Side-chain replacements in a minibinder against a DUF1579 domain-containing protein

The starting design is a helical minibinder of 66 residues, modelled against the strands and neighbouring loops of a DUF1579 domain-containing protein from Pseudomonadota. All structures and binding effects described here are computed, and none has been measured.

Target sequence: MDSTHALHRIRNALAVIALISALPAVATATEPPPSARCSAAEYRQFDFWIGEWDTFEMDAPNGSSIARAEISPIVDGCALHERYQQSDGLVGDSLLSFDPVRRQWQQTWITNRGSNMVLWGELRDGALVLEGEAHLHDGAMILQRITWRTEGDAVRETAVLSTNGGESWEPTFDVLFRKREAQADDPAAR

Starting binder: MTEKERKVYDLLLDGTDEEAAKLTDEELEEIKEIVEKISAQHGFRDFALEGYWFIRDAKVLKARRQ

Backbone model:
Amino acid sequence: MDSTHALHRIRNALAVIALISALPAVATATEPPPSARCSAAEYRQFDFWIGEWDTFEMDAPNGSSIARAEISPIVDGCALHERYQQSDGLVGDSLLSFDPVRRQWQQTWITNRGSNMVLWGELRDGALVLEGEAHLHDGAMILQRITWRTEGDAVRETAVLSTNGGESWEPTFDVLFRKREAQADDPAAR
Amino acid sequence: MTEKERKVYDLLLDGTDEEAAKLTDEELEEIKEIVEKISAQHGFRDFALEGYWFIRDAKVLKARRQ
């Protein structure tokens, strides 16, 4: 490779870059935030959950993934969308949004098995804690409480359920979300 | 998962209305206890709720057949 030829290419590339840099930065420098109305700090409280995830049982956190999840911002940052695909065929979607009048988060959760829940709550002691009612087909009601807490780069989602109006609670699930890493194709990373 | 737990899991996912309607009240109570155990142990989201749906649907189906 001729070093003189390479230097000319580098200088030409810099000149091309400089000409591009001289273009007005009009469109990229002054775009308004898509939603200033959703800019309060509370709207960012669930941002730790944004990402592509695999989930794991807490007693086998290095075992096989039991679900895949994608949590992404929608509605110009005013809400989050969750897509959840569990290894047993459960598919669920949710919308998560902060209601500034109530000062609470809302999650709507819908599944291909007919689950349809709305949960409400807020940040408590470093975790998001949401509660809601699930109605059974005979009209009976169950309470569910779901907690999201960060654990390093992971997210732990736990849930308890009450069939007696909150008098007592039973565990229902406890999962660890781990970011889907680009190193999944590196066998030496074991 | 024990063989008994696996049978309950399969019943919740793939059970027919005919199978559900034949369960006794005692069998339904046992299924409830197993569902709660599986949910806590294995981290399947909605599994406990699906189990309660199955149990309540079974009771409705039994009542309709009387």

The binder docks mainly through helix 3, helix 4 and the loop between them. From that loop, Arg45 forms salt bridges with target Glu82 and Glu157, and Asp46 hydrogen bonds to target Trp109 and Ser115. Helix 3 passes target Glu57 and Thr172, while helix 4 covers target Ile142 and Leu161 and reaches the target's Leu136 to Asp138 stretch. Each step makes replacements in the current lead, the best binder so far.

1. Glu50Asp with Tyr52Trp ranks lower than the starting design, which remains the lead. Binder Glu50 forms a salt bridge with target Arg113, and binder Tyr52 rests against target Ile142, Leu161 and Thr163. The variant has no reliable docked position, so its contacts are unknown. A shorter acid may struggle to reach the arginine, or the larger indole may fit poorly, but the two effects cannot be separated.

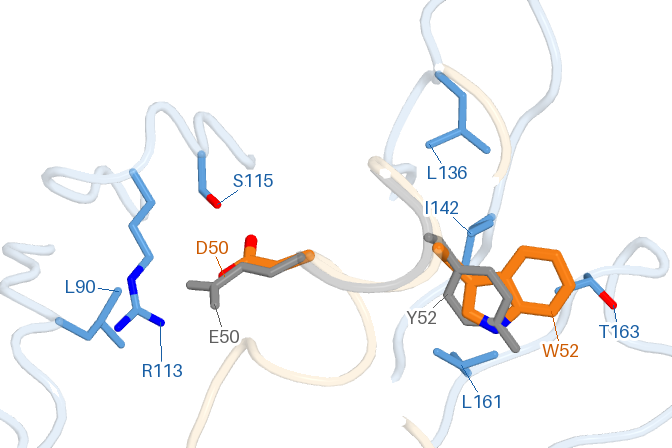
Tyr52Trp and Glu50Asp, with old side chains in gray, new ones in orange, and target residues including Arg113, Ile142 and Leu161 in blue. Dashes in these pictures mark polar contacts in a single prediction; only those that persist from model to model count as bonds in the text.

2. With Phe44Leu, computed binding goes up, and the variant becomes the current lead. Phenylalanine at this loop position lies against target Ile66 and Gln86, whereas leucine keeps only Gln86. Elsewhere, binder Ala40 gains a backbone-to-backbone hydrogen bond with target Thr172, and binder Trp53 loses contact with target Ser115. The smaller side chain may let helix 3 settle more comfortably against the target strand.

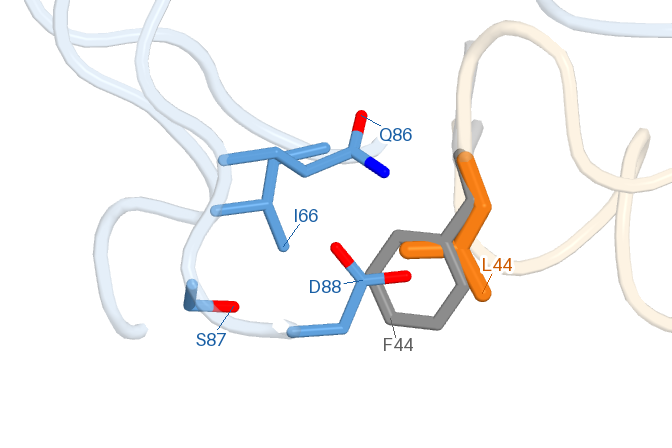
Phe44Leu beside target Ile66, Gln86, Ser87 and Asp88.

3. Arg45Phe is predicted to bind far worse and is dropped. Besides pairing with target Glu82 and Glu157, the arginine lies against target Tyr84, Trp109 and Phe173. Phenylalanine might seem at home among those rings, but it offers the acids neither a charge nor a hydrogen bond donor. That is the likely problem, although the variant gives no dependable pose to check.

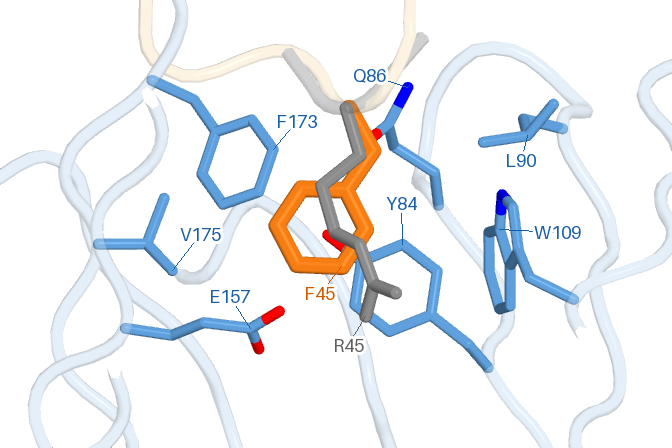
Arg45Phe among target Tyr84, Trp109, Glu157 and Phe173.

4. Predicted affinity is higher with Ala40Leu, which is carried forward. In helix 3, the alanine touches target Pro171 and shares a backbone hydrogen bond with target Thr172. Leucine preserves both and extends the packing to target Thr172 and Phe173, while binder Trp53 regains target Ser115. The longer hydrophobic side chain probably covers surface that a methyl group cannot reach.

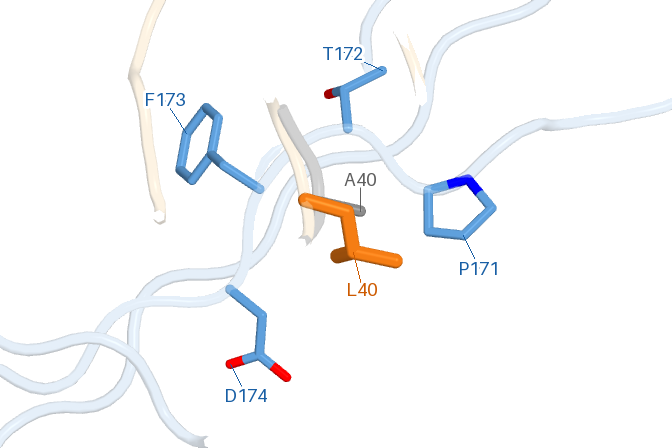
Ala40Leu alongside target Pro171, Thr172, Phe173 and Asp174.

5. Gln41Lys together with Arg45Ala sends computed binding sharply down, so the lead stays. Binder Gln41 only grazes target Glu57, while binder Arg45 is held by acids and aromatic rings. The variant cannot be placed on the target with any certainty. Alanine could supply neither the salt bridges nor much packing, making it the stronger suspect, though this pair alone does not settle the matter.

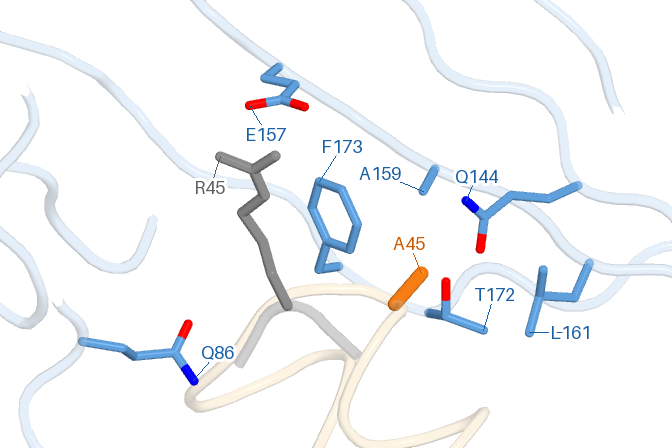
Arg45Ala, with the variant overlaid on the earlier design's pose, near target Gln86, Glu157 and Phe173.

6. Arg56Val leaves predicted affinity about the same and is not kept. This helix 4 arginine lies against target Leu136 and forms a salt bridge with target Asp138. Valine gives up the charge pair but touches target Leu136, His137 and Asp138. Either the added packing compensates, or the salt bridge is worth little to begin with.

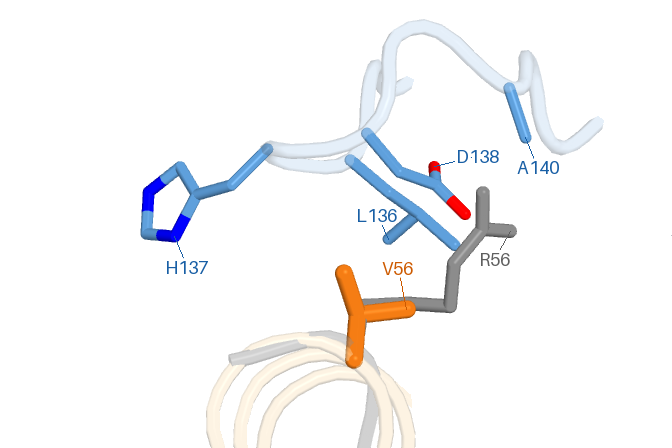
Arg56Val next to target Leu136, His137 and Asp138.

7. The combination of His42Lys and Arg45Gln ranks far lower, and the lead is unchanged. It removes the histidine that hydrogen bonds to target Glu57 and the arginine that pairs with target Glu82 and Glu157, and no trustworthy pose results. Glutamine is polar, but shorter than arginine and uncharged. The result fits a need for arginine at binder position 45, though the lysine may contribute.

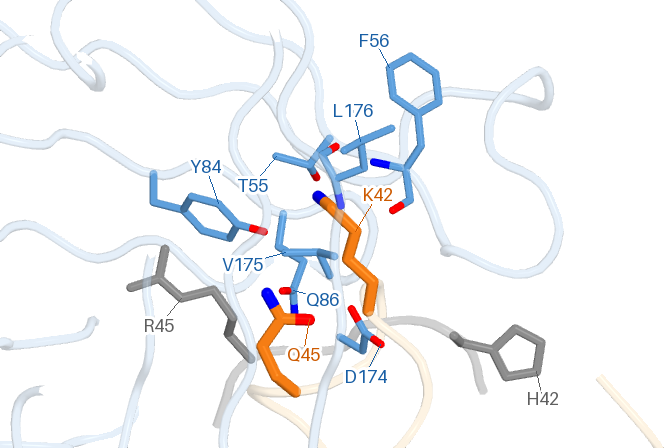
Arg45Gln and His42Lys, overlaid on the earlier design's pose, with target residues including Tyr84, Gln86 and Asp174.

8. Leu13Glu plus Asp46Leu gives a much lower predicted affinity, and neither is retained. Binder Leu13, in helix 1, just brushes target Arg113. Binder Asp46 sits against target Leu90 and Trp109 and hydrogen bonds to target Trp109 and Ser115, bonds that a leucine side chain cannot make. Their loss is a plausible cause, but the variant's placement is uncertain and neither replacement is isolated.

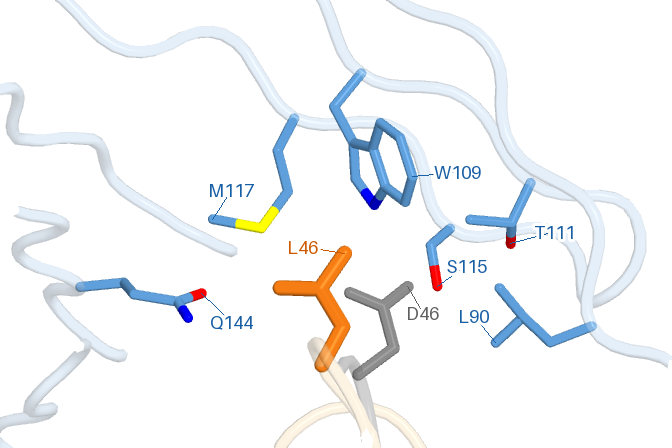
Asp46Leu with target Leu90, Trp109, Thr111 and Ser115.

9. Computed binding goes down with Leu44Phe and Glu50Ser, so the lead holds. The restored phenylalanine touches target Asp88 as well as Gln86, while the serine loses the salt bridge to target Arg113 and hardly reaches that residue. Binder Glu36 also loses contact with target Glu170. Since step 2 already favors leucine over phenylalanine, the drop does not establish how much the salt bridge matters.

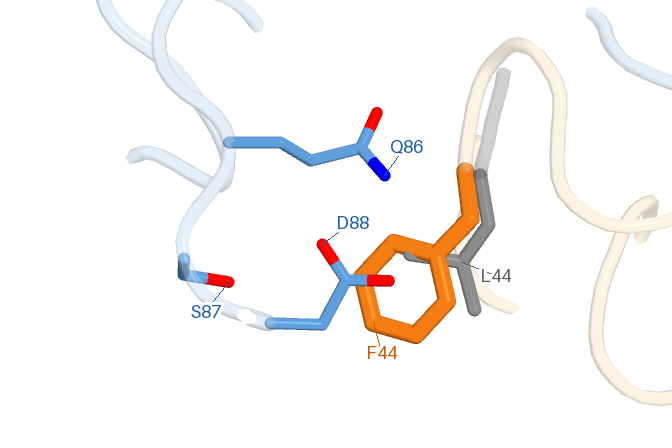
Leu44Phe near target Gln86, Ser87 and Asp88.

10. On its own, Leu44Ala ranks far lower and is discarded. Leucine rests on target Gln86, whereas alanine makes only glancing contact with target Ile66, Gln86 and Phe173. Binder Leu40 loses its backbone hydrogen bond to target Thr172, and binder Glu36 parts from target Glu170. Taken with step 2, this suggests that binder position 44 helps seat helix 3, and that its side chain can be too small as well as too large.

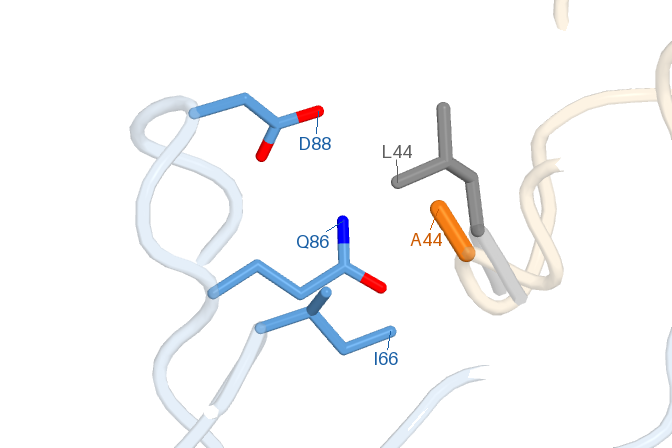
Leu44Ala beside target Ile66, Gln86 and Asp88.

11. Arg56Ser is predicted to bind better and gives a new lead. The salt bridge to target Asp138 is gone, but serine hydrogen bonds to that side chain and to the backbone of target His137 and Asp138. Binder Val60 now meets target Asp138 too. In exchange, binder Trp53 loses its hydrogen bond to the target His135 backbone, and binder Asp57 its packing against target His137. Valine brings no gain here, so the benefit probably comes from the hydroxyl's close fit to the loop more than from removing arginine.

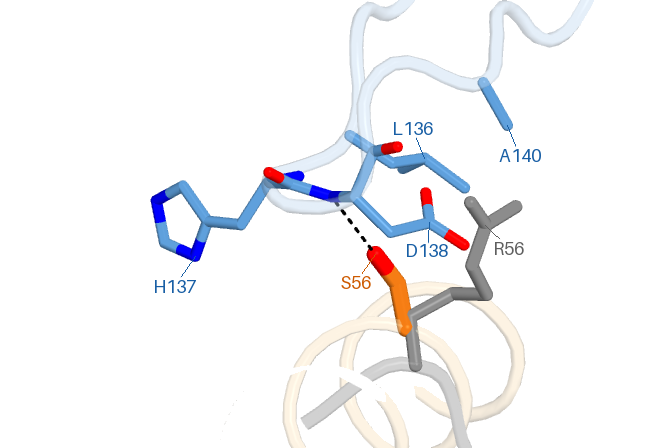
Arg56Ser with target Leu136, His137, Asp138 and Ala140.

12. Gln41Lys makes no appreciable difference to computed binding, and the lead keeps glutamine. Both side chains only skim target Glu57, so a nearby opposite charge does not guarantee a salt bridge. This neutral result also points to Arg45Ala as the source of the large drop in step 5.

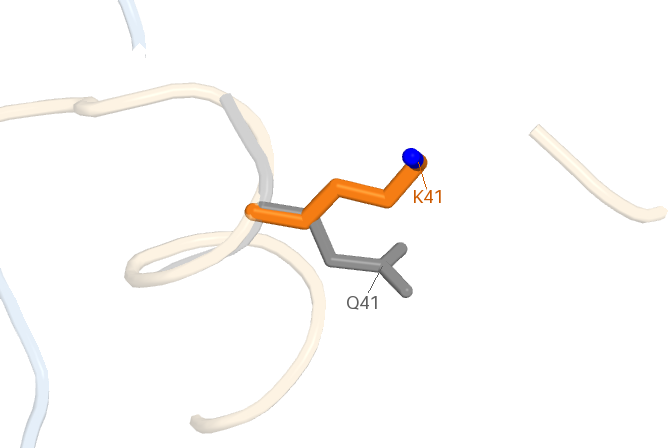
Gln41Lys, with no target residue near enough to be drawn.

13. Predicted affinity is lower with Leu44Ser, which is not carried forward. Serine trades packing against target Gln86 for a hydrogen bond to it. Binder Arg45 gains packing with target Glu157, but in helix 3, Ser39 loses its hydrogen bond to the target Thr172 backbone and Glu36 leaves target Glu170. As with alanine, a small residue here seems to unsettle the neighbouring helix.

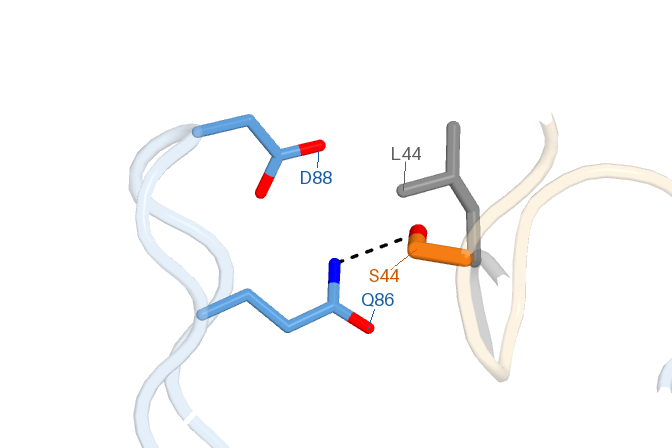
Leu44Ser next to target Gln86 and Asp88.

14. A variant carrying Leu40Glu and Leu44Val is predicted to bind worse, so both leucines stay. Binder Leu40 contacts target Met58, Pro171, Thr172 and Phe173; glutamate retains only Pro171, and the hydrogen bonds from binder positions 39 and 40 to the target Thr172 backbone disappear. Valine still meets target Gln86 and adds Ile66. The contacts suggest that a charge suits this largely nonpolar patch poorly, although valine may share the responsibility.

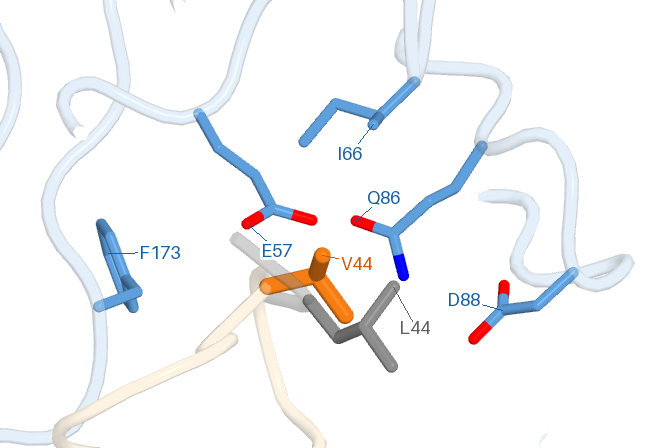
Leu44Val among target Glu57, Ile66, Gln86 and Phe173.

15. Glu36Leu with His42Lys ranks higher, and both enter the current lead. Binder Glu36 puts its negative charge close to target Glu170, whereas leucine keeps the contact without the repulsion. The lysine loses histidine's hydrogen bond to target Glu57 and only lightly touches target Glu57 and Ile66. Relief of the charge clash is the likelier explanation, though the pair alone cannot show it.

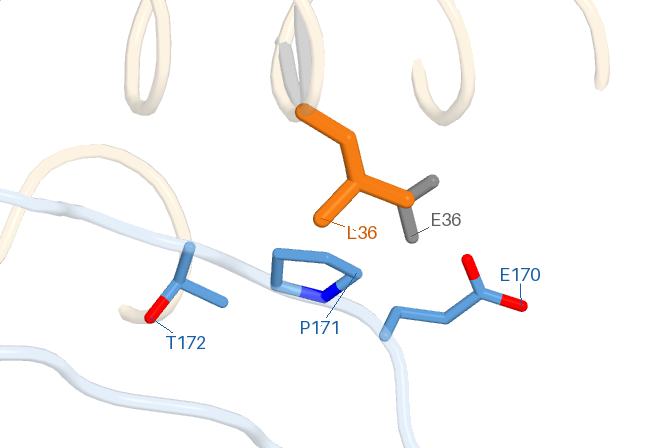
Glu36Leu beside target Glu170, Pro171 and Thr172.

16. The reversal Lys42His ranks about level, leaving lysine in the lead. Histidine recovers the hydrogen bond to target Glu57, while binder Leu13 gains contact with target Arg113 and binder Leu44 loses target Gln86. With either residue serving about equally at position 42, the gain in step 15 can reasonably be assigned to Glu36Leu.

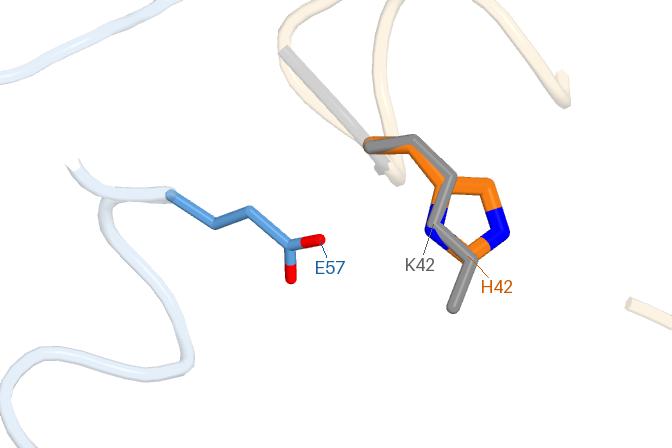
Lys42His near target Glu57.

17. Computed binding goes up when Leu12Val, Lys42His and Trp53Ala are combined, and this variant takes the lead. Binder position 12 has no lasting target contact with either side chain, and position 42 stays at the fringe of target Glu57 and Ile66. Binder Trp53 lies against target Gly114, while alanine scarcely reaches target Leu136. Again binder Leu13 gains target Arg113 and binder Leu44 loses target Gln86. These contacts do not explain the gain. Lys42His alone is neutral, which points to one or both of the other replacements, or to the combination.

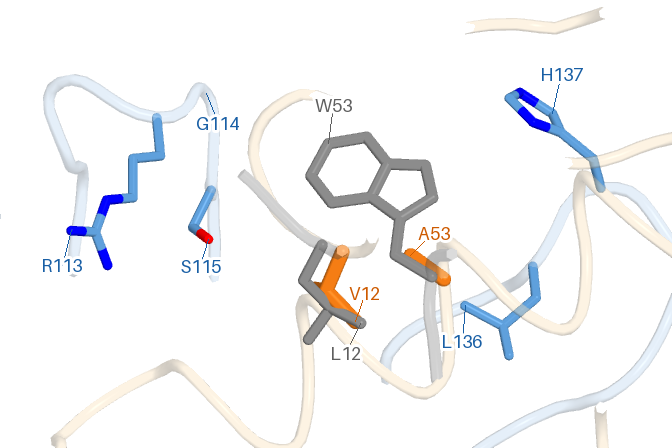
Trp53Ala and Leu12Val with target Arg113, Gly114, Ser115, Leu136 and His137.

The design from step 17 is the best overall. It ranks far higher than the start, and its interface is predicted with confidence. It carries Leu12Val, Glu36Leu, Ala40Leu, Phe44Leu, Trp53Ala and Arg56Ser, with the original histidine back at position 42.

Final binder: MTEKERKVYDLVLDGTDEEAAKLTDEELEEIKEIVLKISLQHGLRDFALEGYAFISDAKVLKARRQ

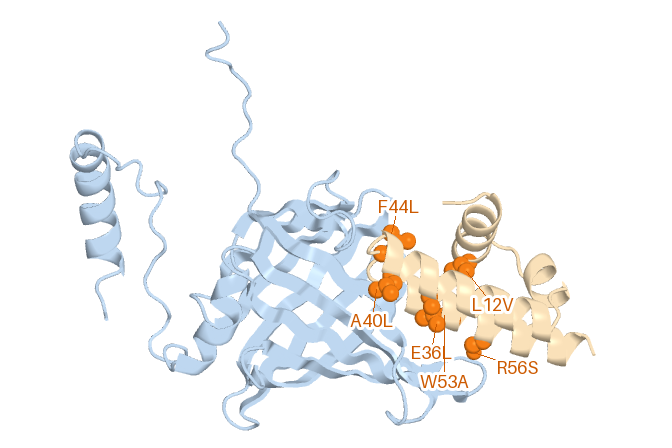
The whole final complex, with the target in pale blue, the binder in pale orange, and side chains that differ from the start as orange spheres.

For this target, the predictions above all favor arginine at binder position 45, where it meets target Glu82 and Glu157 amid aromatic rings. They also support keeping binder Asp46 for its hydrogen bonds to target Trp109 and Ser115, binder Glu50 beside target Arg113, and binder Tyr52 over target Ile142 and Leu161, although the evidence for these comes only from combined replacements.

Around that core, the predictions favor leucine at binder position 40 to cover target Pro171 to Phe173, and at position 36 to meet target Glu170 without a like charge. Leucine is also preferred at binder position 44, apparently for its size, even though its packing against target Gln86 is absent from the final model. At binder position 56, a small hydrogen-bonding serine suits the target's His137 and Asp138 loop. Binder positions 41 and 42 tolerate lysine, and position 53 does not need tryptophan in the final design. The changes to avoid in the binder are replacing Arg45, putting a very small or aromatic residue at 44, and placing an acid at 36 or, probably, at 40.